An exposed phenylalanine is the landmark of this site on the target, a DUF4411 family protein from Alphaproteobacteria. The site also offers a partly hydrophobic helix face and several acidic side chains, and an 85-residue minibinder meets it with two helices. All structures here are computed, so read every effect on binding as a prediction rather than a measurement.

Target sequence: MKRYCVDMSGLSNPASEDVAPQDIHVSLWMRVHSLIENGDIAVTEEIYEELTHIPAPLGDCIKENKKSLLLEVDDDAWDAATYIEHATRMQDEHQKYIREFNGGGKGTVGLNDISIVALGKTLKLPVVSMEKRKALQSDRKRAIPDICDAENVTHMTFNEFLRAEGITL

Starting binder: NKKKKKEKKRKRLIPQAAAIIPPIPENIASIIAIAAELAAAIEADDGGDEDNKERIRFLRNFLKYRIKELFKIIRYLRKVLEKIQ

Co-folded model of the target and the binder:
């Protein structure tokens, strides 16, 4: 049963050398691997493709568990038509903040970010990301947590996700 | 019972396929509207209006990705129809 939607930044940022590198925080990442393997995490095809570029061992875990991460169109866990509706509508409503529409370099949300928030809305699950809110500082920039706020989707940082799972070291 | 499981799956998937269909003409209408807006912006372009140049770039990109969205929706529908067989 899916419990979290996870953006690229929700895994790659914490796995970075400056936060919790995989070769040092081994027990933490083994707990995260188990969540992936058990099918507790949902991503979109677009986010999956990004996640495959995370260095091993996490990247290997992701590639080995594609079927546990992605929802097939006929999967009972979701309504794919509802996802399509949310994704299309969100692209329209948030179009000003989507970097692919606005020259690609404006430092705001991407289409892949929209896809994972649309999945979170469809499944009624939190979205895990390490992006920071930008709406209070700018009328032109939005990040994943700003889109989550606008869409009534719960946003979690990686540490909030760990606390929700009772992962303590 | 293999036949009974197949009929249960079809009963669930047929309404799902039907629900995926309406977004297709809606996306086609959106593509047509975006393309018309882009054409109008290009015709109005005299080369000196920076806001219009930005709008043209936006509309070109928006059109590109809305077409990609349509293909994703069609791919989802094809996958559901394949599983109904």
């Amino acid at each position: 049963m899916k419990r979290y939607c996870v953006d690229m930044s929700g895994l790659s940022n914490p796995a970075s050398e400056d936060v919790a590198p995989q070769d040092i925080h081994v027990s933490l990442w083994m707990r995260v691997h188990s969540l992936i393997e058990n099918g507790d995490i949902a991503v979109t095809e677009e986010i999956y493709e990004e996640l495959t570029h995370i260095p091993a061992p996490l990247g290997d875990c992701i590639k080995e568990n594609k079927k546990s991460l992605l929802l097939e169109v006929d999967d009972d866990a979701w309504d794919a038509a509802t996802y399509i509706e949310h994704a299309t509508r969100m692209q329209d409503e948030h179009q000003k903040y989507i970097r692919e529409f606005n020259g690609g370099g404006k430092g705001t949300v991407g289409l892949n970010d929209i896809s994972i928030v649309a999945l979170g809305k469809t499944l009624k699950l939190p979205v895990v990301s390490m992006e920071k809110r930008k709406a209070l500082q700018s009328d032109r920039k939005r990040a994943i947590p700003d889109i989550c706020d606008a869409e009534n989707v719960t946003h979690m940082t990686f540490n909030e996700f760990l606390r929700a799972e009772g992962i303590t070291l | 019972n293999k036949k009974k499981k197949k009929e249960k799956k079809r009963k669930r998937l047929i309404p799902q396929a039907a629900a995926i269909i309406p977004p297709i003409p809606e996306n086609i209408a959106s593509i047509i509207a975006i393309a018309a807006e882009l054409a109008a912006a290009i015709e109005a372009d005299d080369g000196g209006d920076e806001d219009n140049k930005e709008r043209i770039r936006f509309l070109r990109n928006f059109l590109k990705y809305r077409i990609k969205e349509l293909f994703k929706i069609i791919r989802y529908l094809r996958k559901v129809l394949e599983k109904i067989q």

At the start, the binder's first helix runs past target Val73, Asp74 and Asp76 in a loop, then on to Ala81 and Ile84. On its second helix, Phe58, Asn61, Phe62 and Tyr65 gather around that landmark, target Phe101, while basic residues pair with target Glu45, Glu46, Asp74 and Asp92. Each step makes replacements in the parent sequence, meaning the best binder so far.

## Step 1: Gln16Ile

With Gln16Ile in the first helix, predicted affinity rises. The glutamine hydrogen-bonds to the backbone of target Val73, whereas isoleucine rests against target Asp74. Binder Arg12 also gains a salt bridge to Asp74, though binder Tyr76 and Lys79 lose their packing on target Trp78 and Val73, respectively. A nonpolar side chain may suit this loop better than the amide, but the mixed changes leave the cause uncertain. Ile16 joins the parent sequence.

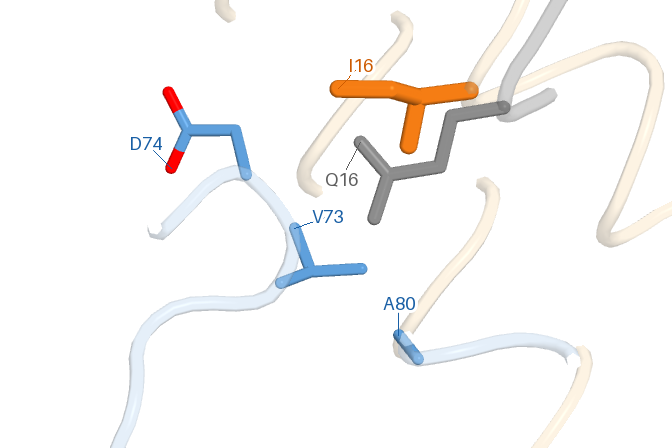
Gln16Ile beside target Val73, Asp74 and Ala80, with the old side chain in gray, the new one in orange and target residues in blue. Only one of the repeated predictions is pictured each time, with dashes for its possible hydrogen bonds; only those that persist from model to model count as bonds in the text.

## Step 2: Lys72Tyr

Lys72Tyr, in the second helix, ranks far worse than the parent sequence. Lysine forms a salt bridge with target Glu46. Tyrosine hydrogen-bonds to target Glu46 and Tyr83 and lies against Ile84, but carries no charge. Meanwhile, binder Ile16 and Pro23 lose their packing. The new contacts apparently cannot make up for the missing charge pair, the disturbance to the first helix, or both, and Lys72 stays.

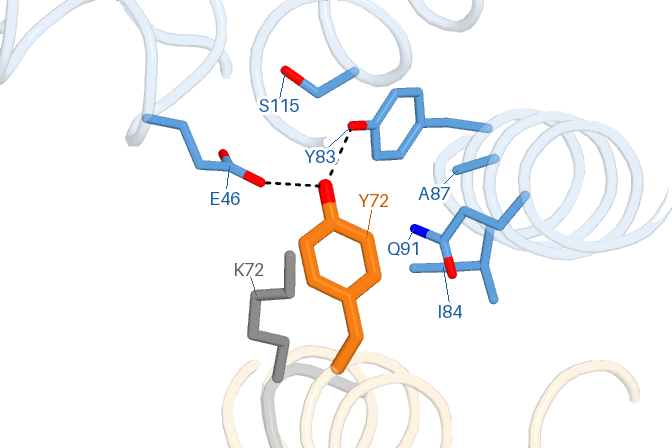
Lys72Tyr among target residues including Glu46, Tyr83 and Ile84.

## Step 3: Phe62Arg

The second-helix replacement Phe62Arg leaves predicted affinity about where it is. Arginine lies against target Gln95 and Phe101, as phenylalanine does, and adds a salt bridge to target Asp92. Its long side chain seems able to stand in for the ring, while the cost of shedding water may cancel the benefit of the charge pair. The parent sequence keeps Phe62.

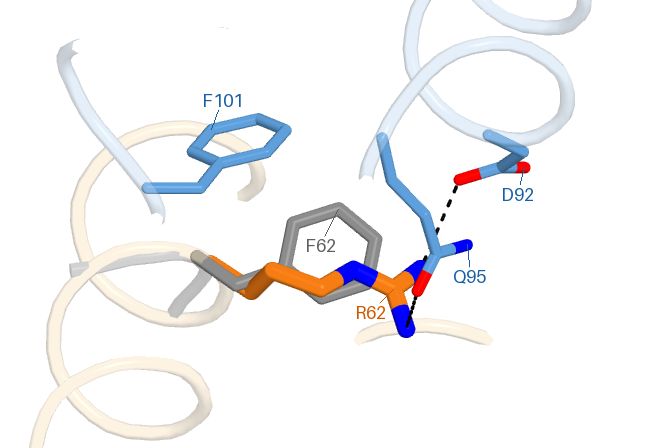
Phe62Arg with target Asp92, Gln95 and Phe101.

## Step 4: Ala19Leu

Ala19Leu, in the first helix, is predicted to bind worse. Both side chains only graze target Ala81, so the extra hydrophobic bulk finds no new surface to cover. The contacts do not explain the decline, and alanine is retained.

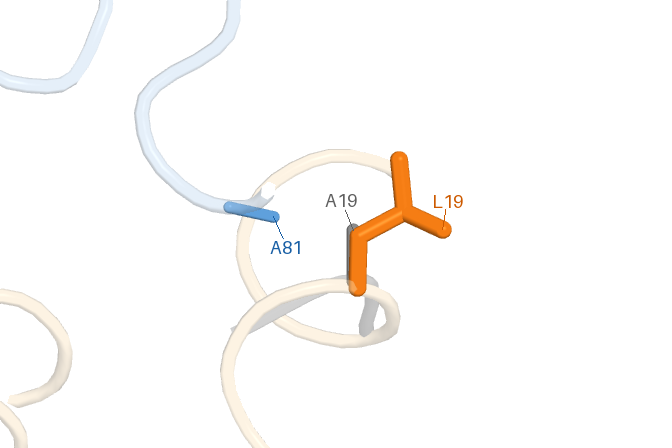
Ala19Leu near target Ala81.

## Step 5: Pro23Ile

Pro23Ile scores about level with the parent sequence. Proline, in the first helix, touches target Ile84, and isoleucine extends that contact to Ala81 and Glu85. Binder Ile20 and Tyr76 also pick up packing on target Ala81 and Trp78. A broader footprint does not necessarily improve the prediction, and this one is not carried forward.

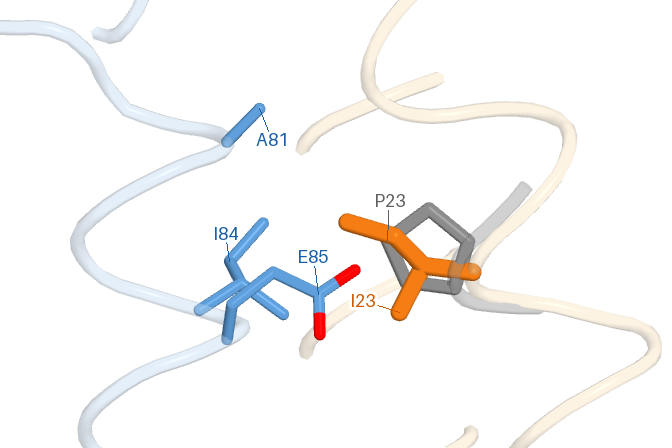
Pro23Ile against target Ala81, Ile84 and Glu85.

## Step 6: Ala19Ser, Phe58Leu and Glu69Asp

Together, Ala19Ser, Phe58Leu and Glu69Asp come out far behind in the prediction. Serine, like alanine, only brushes target Ala81. In the second helix, leucine keeps target Phe101 and Asn102 but gives up Gln95, and aspartate preserves glutamate's hydrogen bond to target Gln91. Binder Asn61 also slips off Phe101. These modest changes hardly account for so large a drop, and no single replacement can be blamed. All three are discarded.

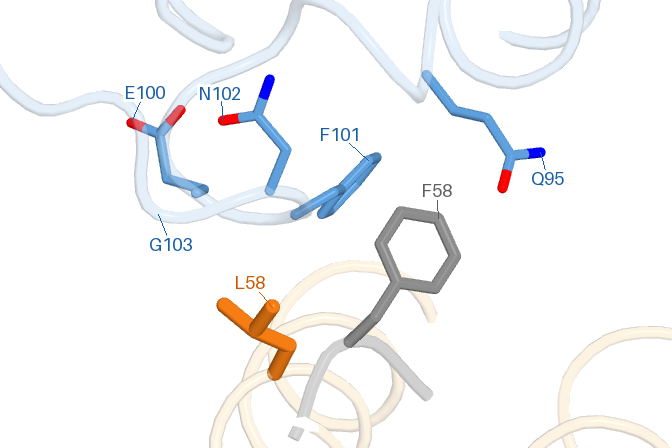
Phe58Leu with target Gln95 and the stretch from Glu100 to Gly103.

## Step 7: Arg75Met

Predicted affinity holds roughly steady with Arg75Met. The second-helix arginine pairs with target Glu45, while methionine makes no lasting contact with the target. This salt bridge looks dispensable, perhaps because binder Lys79 also pairs with Glu45, or because renewed packing of binder Tyr76 on target Trp78 compensates. The parent sequence is unchanged.

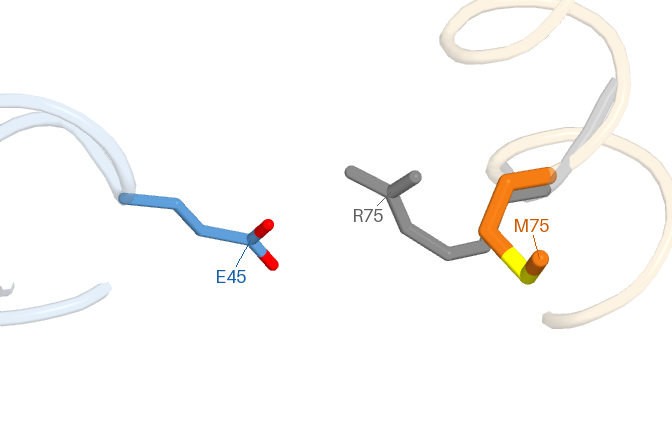
Arg75Met beside target Glu45.

## Step 8: Leu13Met, Phe58Tyr and Arg66Pro

The combination of Leu13Met, Phe58Tyr and Arg66Pro scores far below the parent sequence and is dropped. Beforehand, Leu13 rests on target Asp74, Phe58 covers target Gln95, Phe101 and Asn102, and Arg66 pairs with target Asp92. The variant cannot be placed reliably on the target, so its contacts are unknown. Proline is a reasonable suspect, since it removes a charge and interrupts helical hydrogen bonding, but its effect is not isolated.

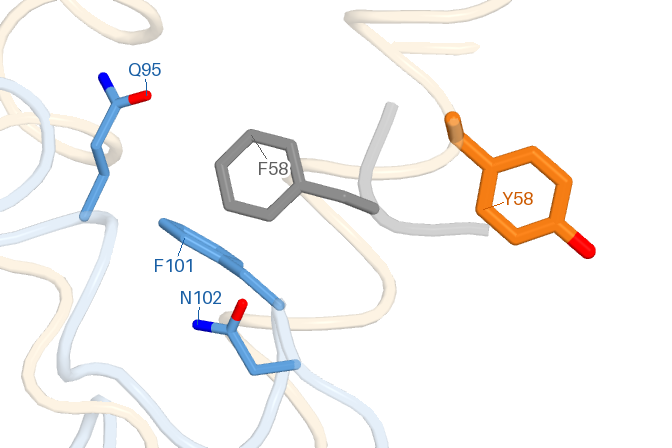
Phe58Tyr near target Gln95, Phe101 and Asn102, with the variant superimposed on the parent's pose.

## Step 9: Asn61His

Predicted affinity falls with Asn61His in the second helix. Asparagine sits against target Phe101, whereas histidine leans on Glu100. Binder Phe58 loses target Gln95, and the distant first helix rearranges its contacts around target Asp74. The larger side chain may be nudging the whole binder into a less favorable position. Asn61 stays.

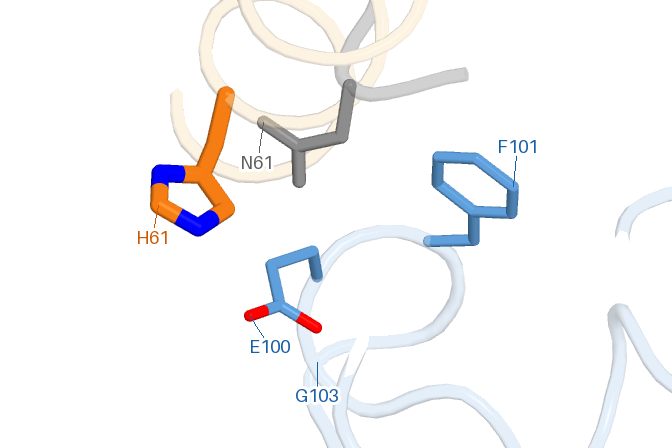
Asn61His with target Glu100, Phe101 and Gly103.

## Step 10: Pro23Ile, Phe62Arg and Tyr65His

A variant carrying Pro23Ile, Phe62Arg and Tyr65His ranks about even with the parent sequence. Ile23 again spreads over target Ala81, Ile84 and Glu85. Arg62 again pairs with target Asp92, now with a hydrogen bond to Gln95 as well. Histidine keeps tyrosine's packing on target Glu100, Phe101 and Leu111. Since the first two replacements are neutral alone, a smaller ring is probably tolerated at position 65. None is adopted.

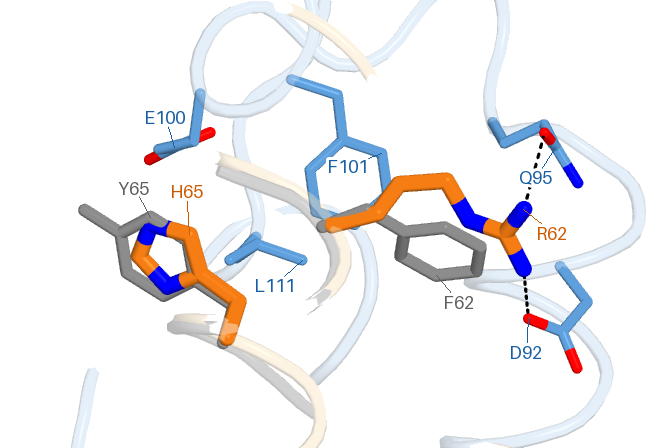
Tyr65His and Phe62Arg with target Asp92, Gln95, Glu100, Phe101 and Leu111.

## Step 11: Ala19Ile, Asn27Ser and Lys83Gly

With Ala19Ile, Asn27Ser and Lys83Gly, the design is predicted to bind far worse. In the parent's first helix, Ala19 and Asn27 merely skim target Ala81 and Thr88, while Lys83, near the end of the second, forms a salt bridge with target Asp74. No trustworthy arrangement emerges for the variant. Losing that charge, loosening the helix with glycine and adding bulk at position 19 could each contribute. The parent sequence stands.

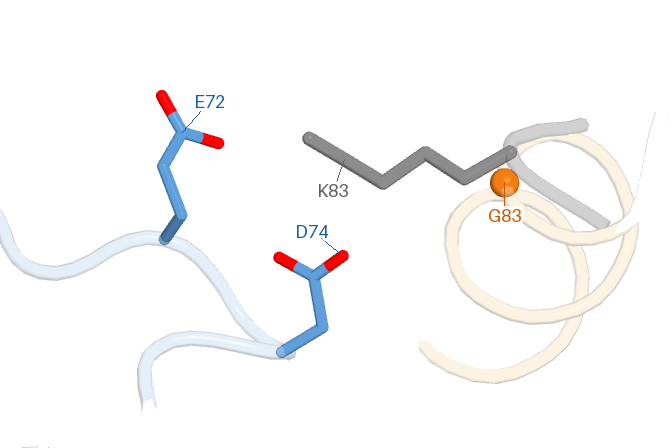
Lys83Gly near target Glu72 and Asp74.

## Step 12: Arg12Glu, Phe58Asn and Arg66Ala

Predicted affinity falls sharply with Arg12Glu, Phe58Asn and Arg66Ala. Arg12 pairs with target Asp74 and Asp76, but glutamate finds no stable partner on that acidic loop. Asn58 gives up the ring's packing and only brushes target Asn102 and Gly103, and Ala66 loses the salt bridge to target Asp92. Binder Glu69 also ends up near the like charge of target Glu46. A poorer charge match is a plausible cause, though the three effects cannot be separated, and the set is rejected.

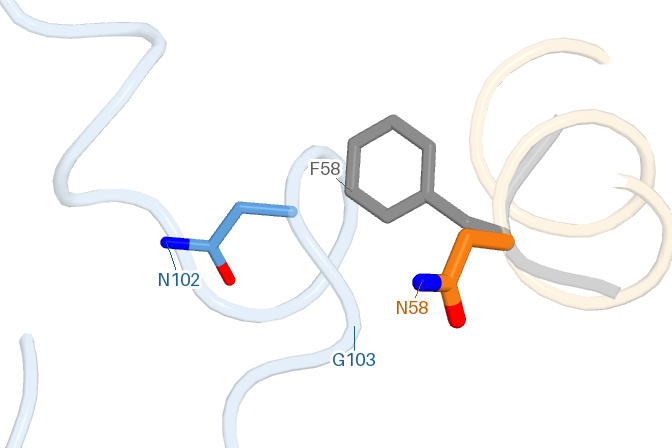
Phe58Asn near target Asn102 and Gly103, with the parent binder superimposed on the new pose.

## Step 13: Phe58Val

On its own, Phe58Val scores about the same as the parent sequence. Valine lets go of target Gln95 and Phe101 and settles against Asn102 and Gly103. Binder Asn61 leaves Phe101 too, and at target Asp74, binder Lys9 takes over the salt bridge from Arg12 as Ile16 loses contact. The ring at position 58 thus appears optional, which cautions against blaming its loss alone for steps 6 and 12. With no gain, Phe58 remains.

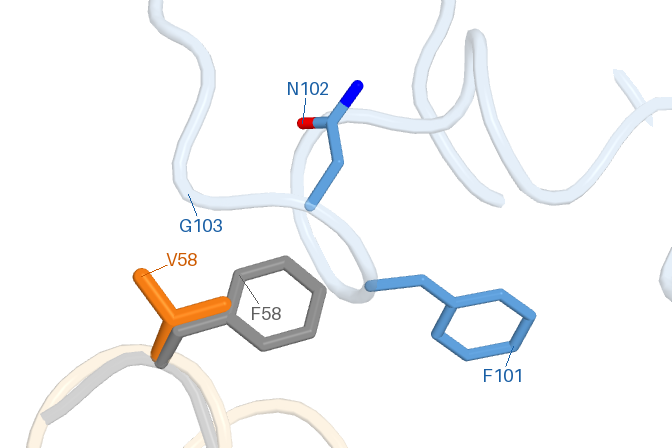
Phe58Val near target Phe101, Asn102 and Gly103, with the parent binder overlaid on the new pose.

## Step 14: Ile20Val, Tyr65Lys and Arg75Lys

Combining Ile20Val, Tyr65Lys and Arg75Lys puts the design far behind in the prediction. In the parent, Ile20 touches target Ile84, Tyr65 lies against target Glu100, Phe101 and Leu111, and Arg75 pairs with target Glu45. The variant's placement is too uncertain to read contacts from. Trading a packed ring for a flexible, charged lysine is the most drastic change chemically, but its responsibility is only a guess. This set is not kept.

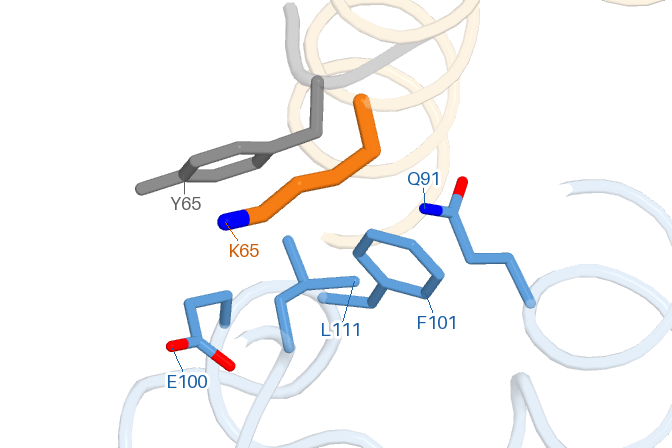
Tyr65Lys with target Gln91, Glu100, Phe101 and Leu111, the variant overlaid on the parent's pose.

## Step 15: Leu13Gly

Leu13Gly, in the first helix, ranks far worse. Leucine rests on target Asp74, whereas glycine has no persistent contact, and the salt bridge from binder Arg12 to Asp74 disappears too. That bridge is lost without penalty in steps 10 and 13, so the missing leucine packing or glycine's weak helix preference is the likelier explanation. Leu13 is retained.

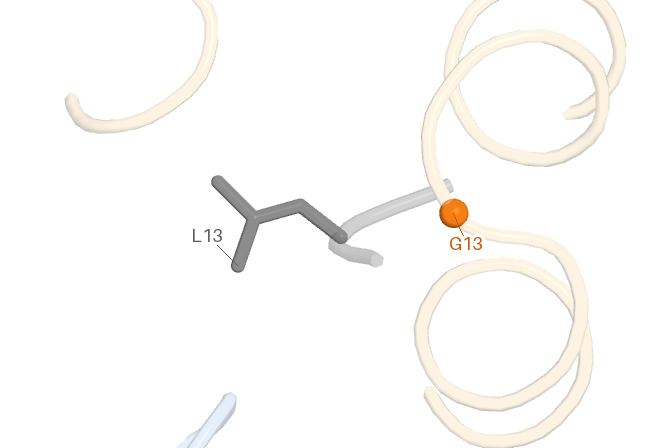
Leu13Gly with the parent binder overlaid on the new pose and no target residue near enough to draw.

## Step 16: Asn61Ala

Asn61Ala is predicted to bind about as well as the parent sequence. Alanine touches target Phe101 just as asparagine does, so the amide seems to add little. Taken with the histidine result, this suggests that small size matters more here than polarity. The replacement is not carried forward.

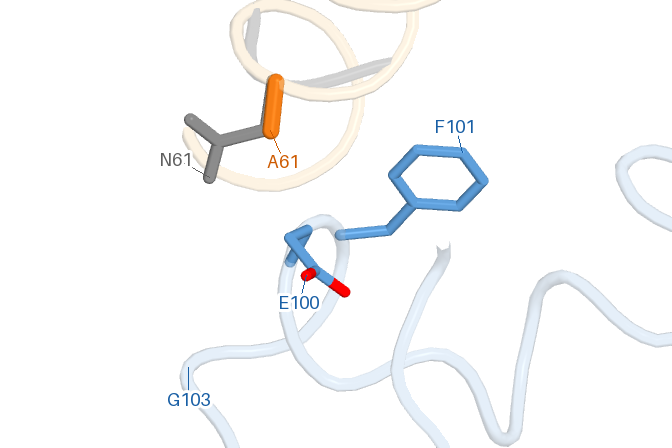
Asn61Ala beside target Glu100, Phe101 and Gly103.

## Step 17: Glu69Trp, Arg75Lys and Val80Leu

Glu69Trp, Arg75Lys and Val80Leu, all in the second helix, together come out ahead in the prediction. Where glutamate hydrogen-bonds to target Gln91, tryptophan lies across target Ile84, Ala87 and Gln91 and hydrogen-bonds to Thr88. Lys75 preserves the salt bridge to target Glu45, and Leu80 keeps valine's contact with target Val73. Elsewhere, binder Arg66 gains a hydrogen bond to Gln91, and binder Ile20 and Tyr76 regain target Ala81 and Trp78.

An indole suits this partly nonpolar helix face, offering both a broad surface and a hydrogen-bond donor. That may explain the gain, but the credit belongs to the set, and all three replacements are kept.

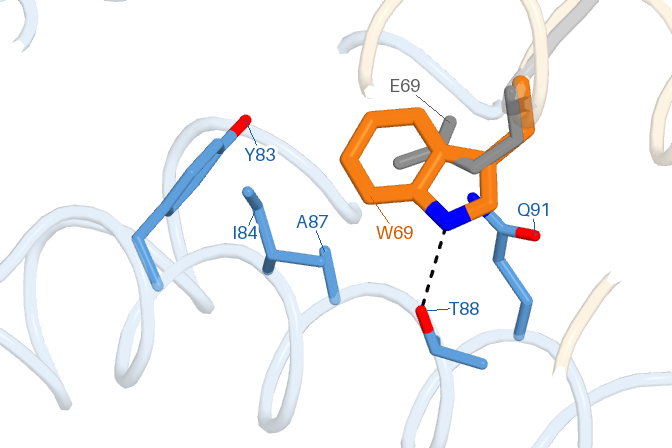
Glu69Trp against target Tyr83, Ile84, Ala87, Thr88 and Gln91.

## What this target wants

The best design overall carries Gln16Ile, Glu69Trp, Arg75Lys and Val80Leu. It ranks better than the starting binder, and its interface is modeled with confidence.

Final binder: NKKKKKEKKRKRLIPIAAAIIPPIPENIASIIAIAAELAAAIEADDGGDEDNKERIRFLRNFLKYRIKWLFKIIKYLRKLLEKIQ

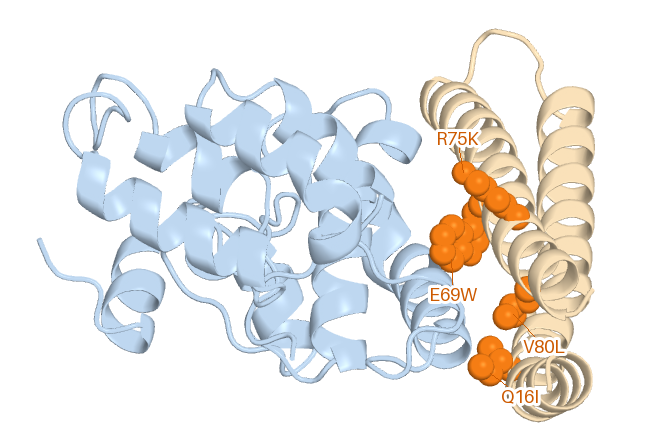
The final complex, with the target in pale blue, the binder in pale orange and side chains that differ from the start as orange spheres.

The predictions favor positive charge facing the target's acids: binder Arg12 and Lys83 at the Asp74 loop, Arg66 at Asp92, Lys72 at Glu46 and Lys79 at Glu45. Of these, only Lys72 is supported by a single replacement, while the charge at position 75 appears optional.

They also favor hydrophobic packing, with binder Leu13, Ile16 and Leu80 against the target loop, and binder Ile20, Trp69, Ile73 and Tyr76 around target Ile84. Near target Phe101 there is more freedom: binder position 58 accepts phenylalanine or valine, 62 phenylalanine or arginine, 61 a small residue, and 65 apparently either a tyrosine or a histidine ring.

The predictions argue against glycine at binder position 13, tyrosine at 72, and larger residues such as leucine at 19 or histidine at 61. An acid at 12, lysine at 65, proline or alanine at 66 and glycine at 83 also look worth avoiding, though that evidence comes only from combined replacements.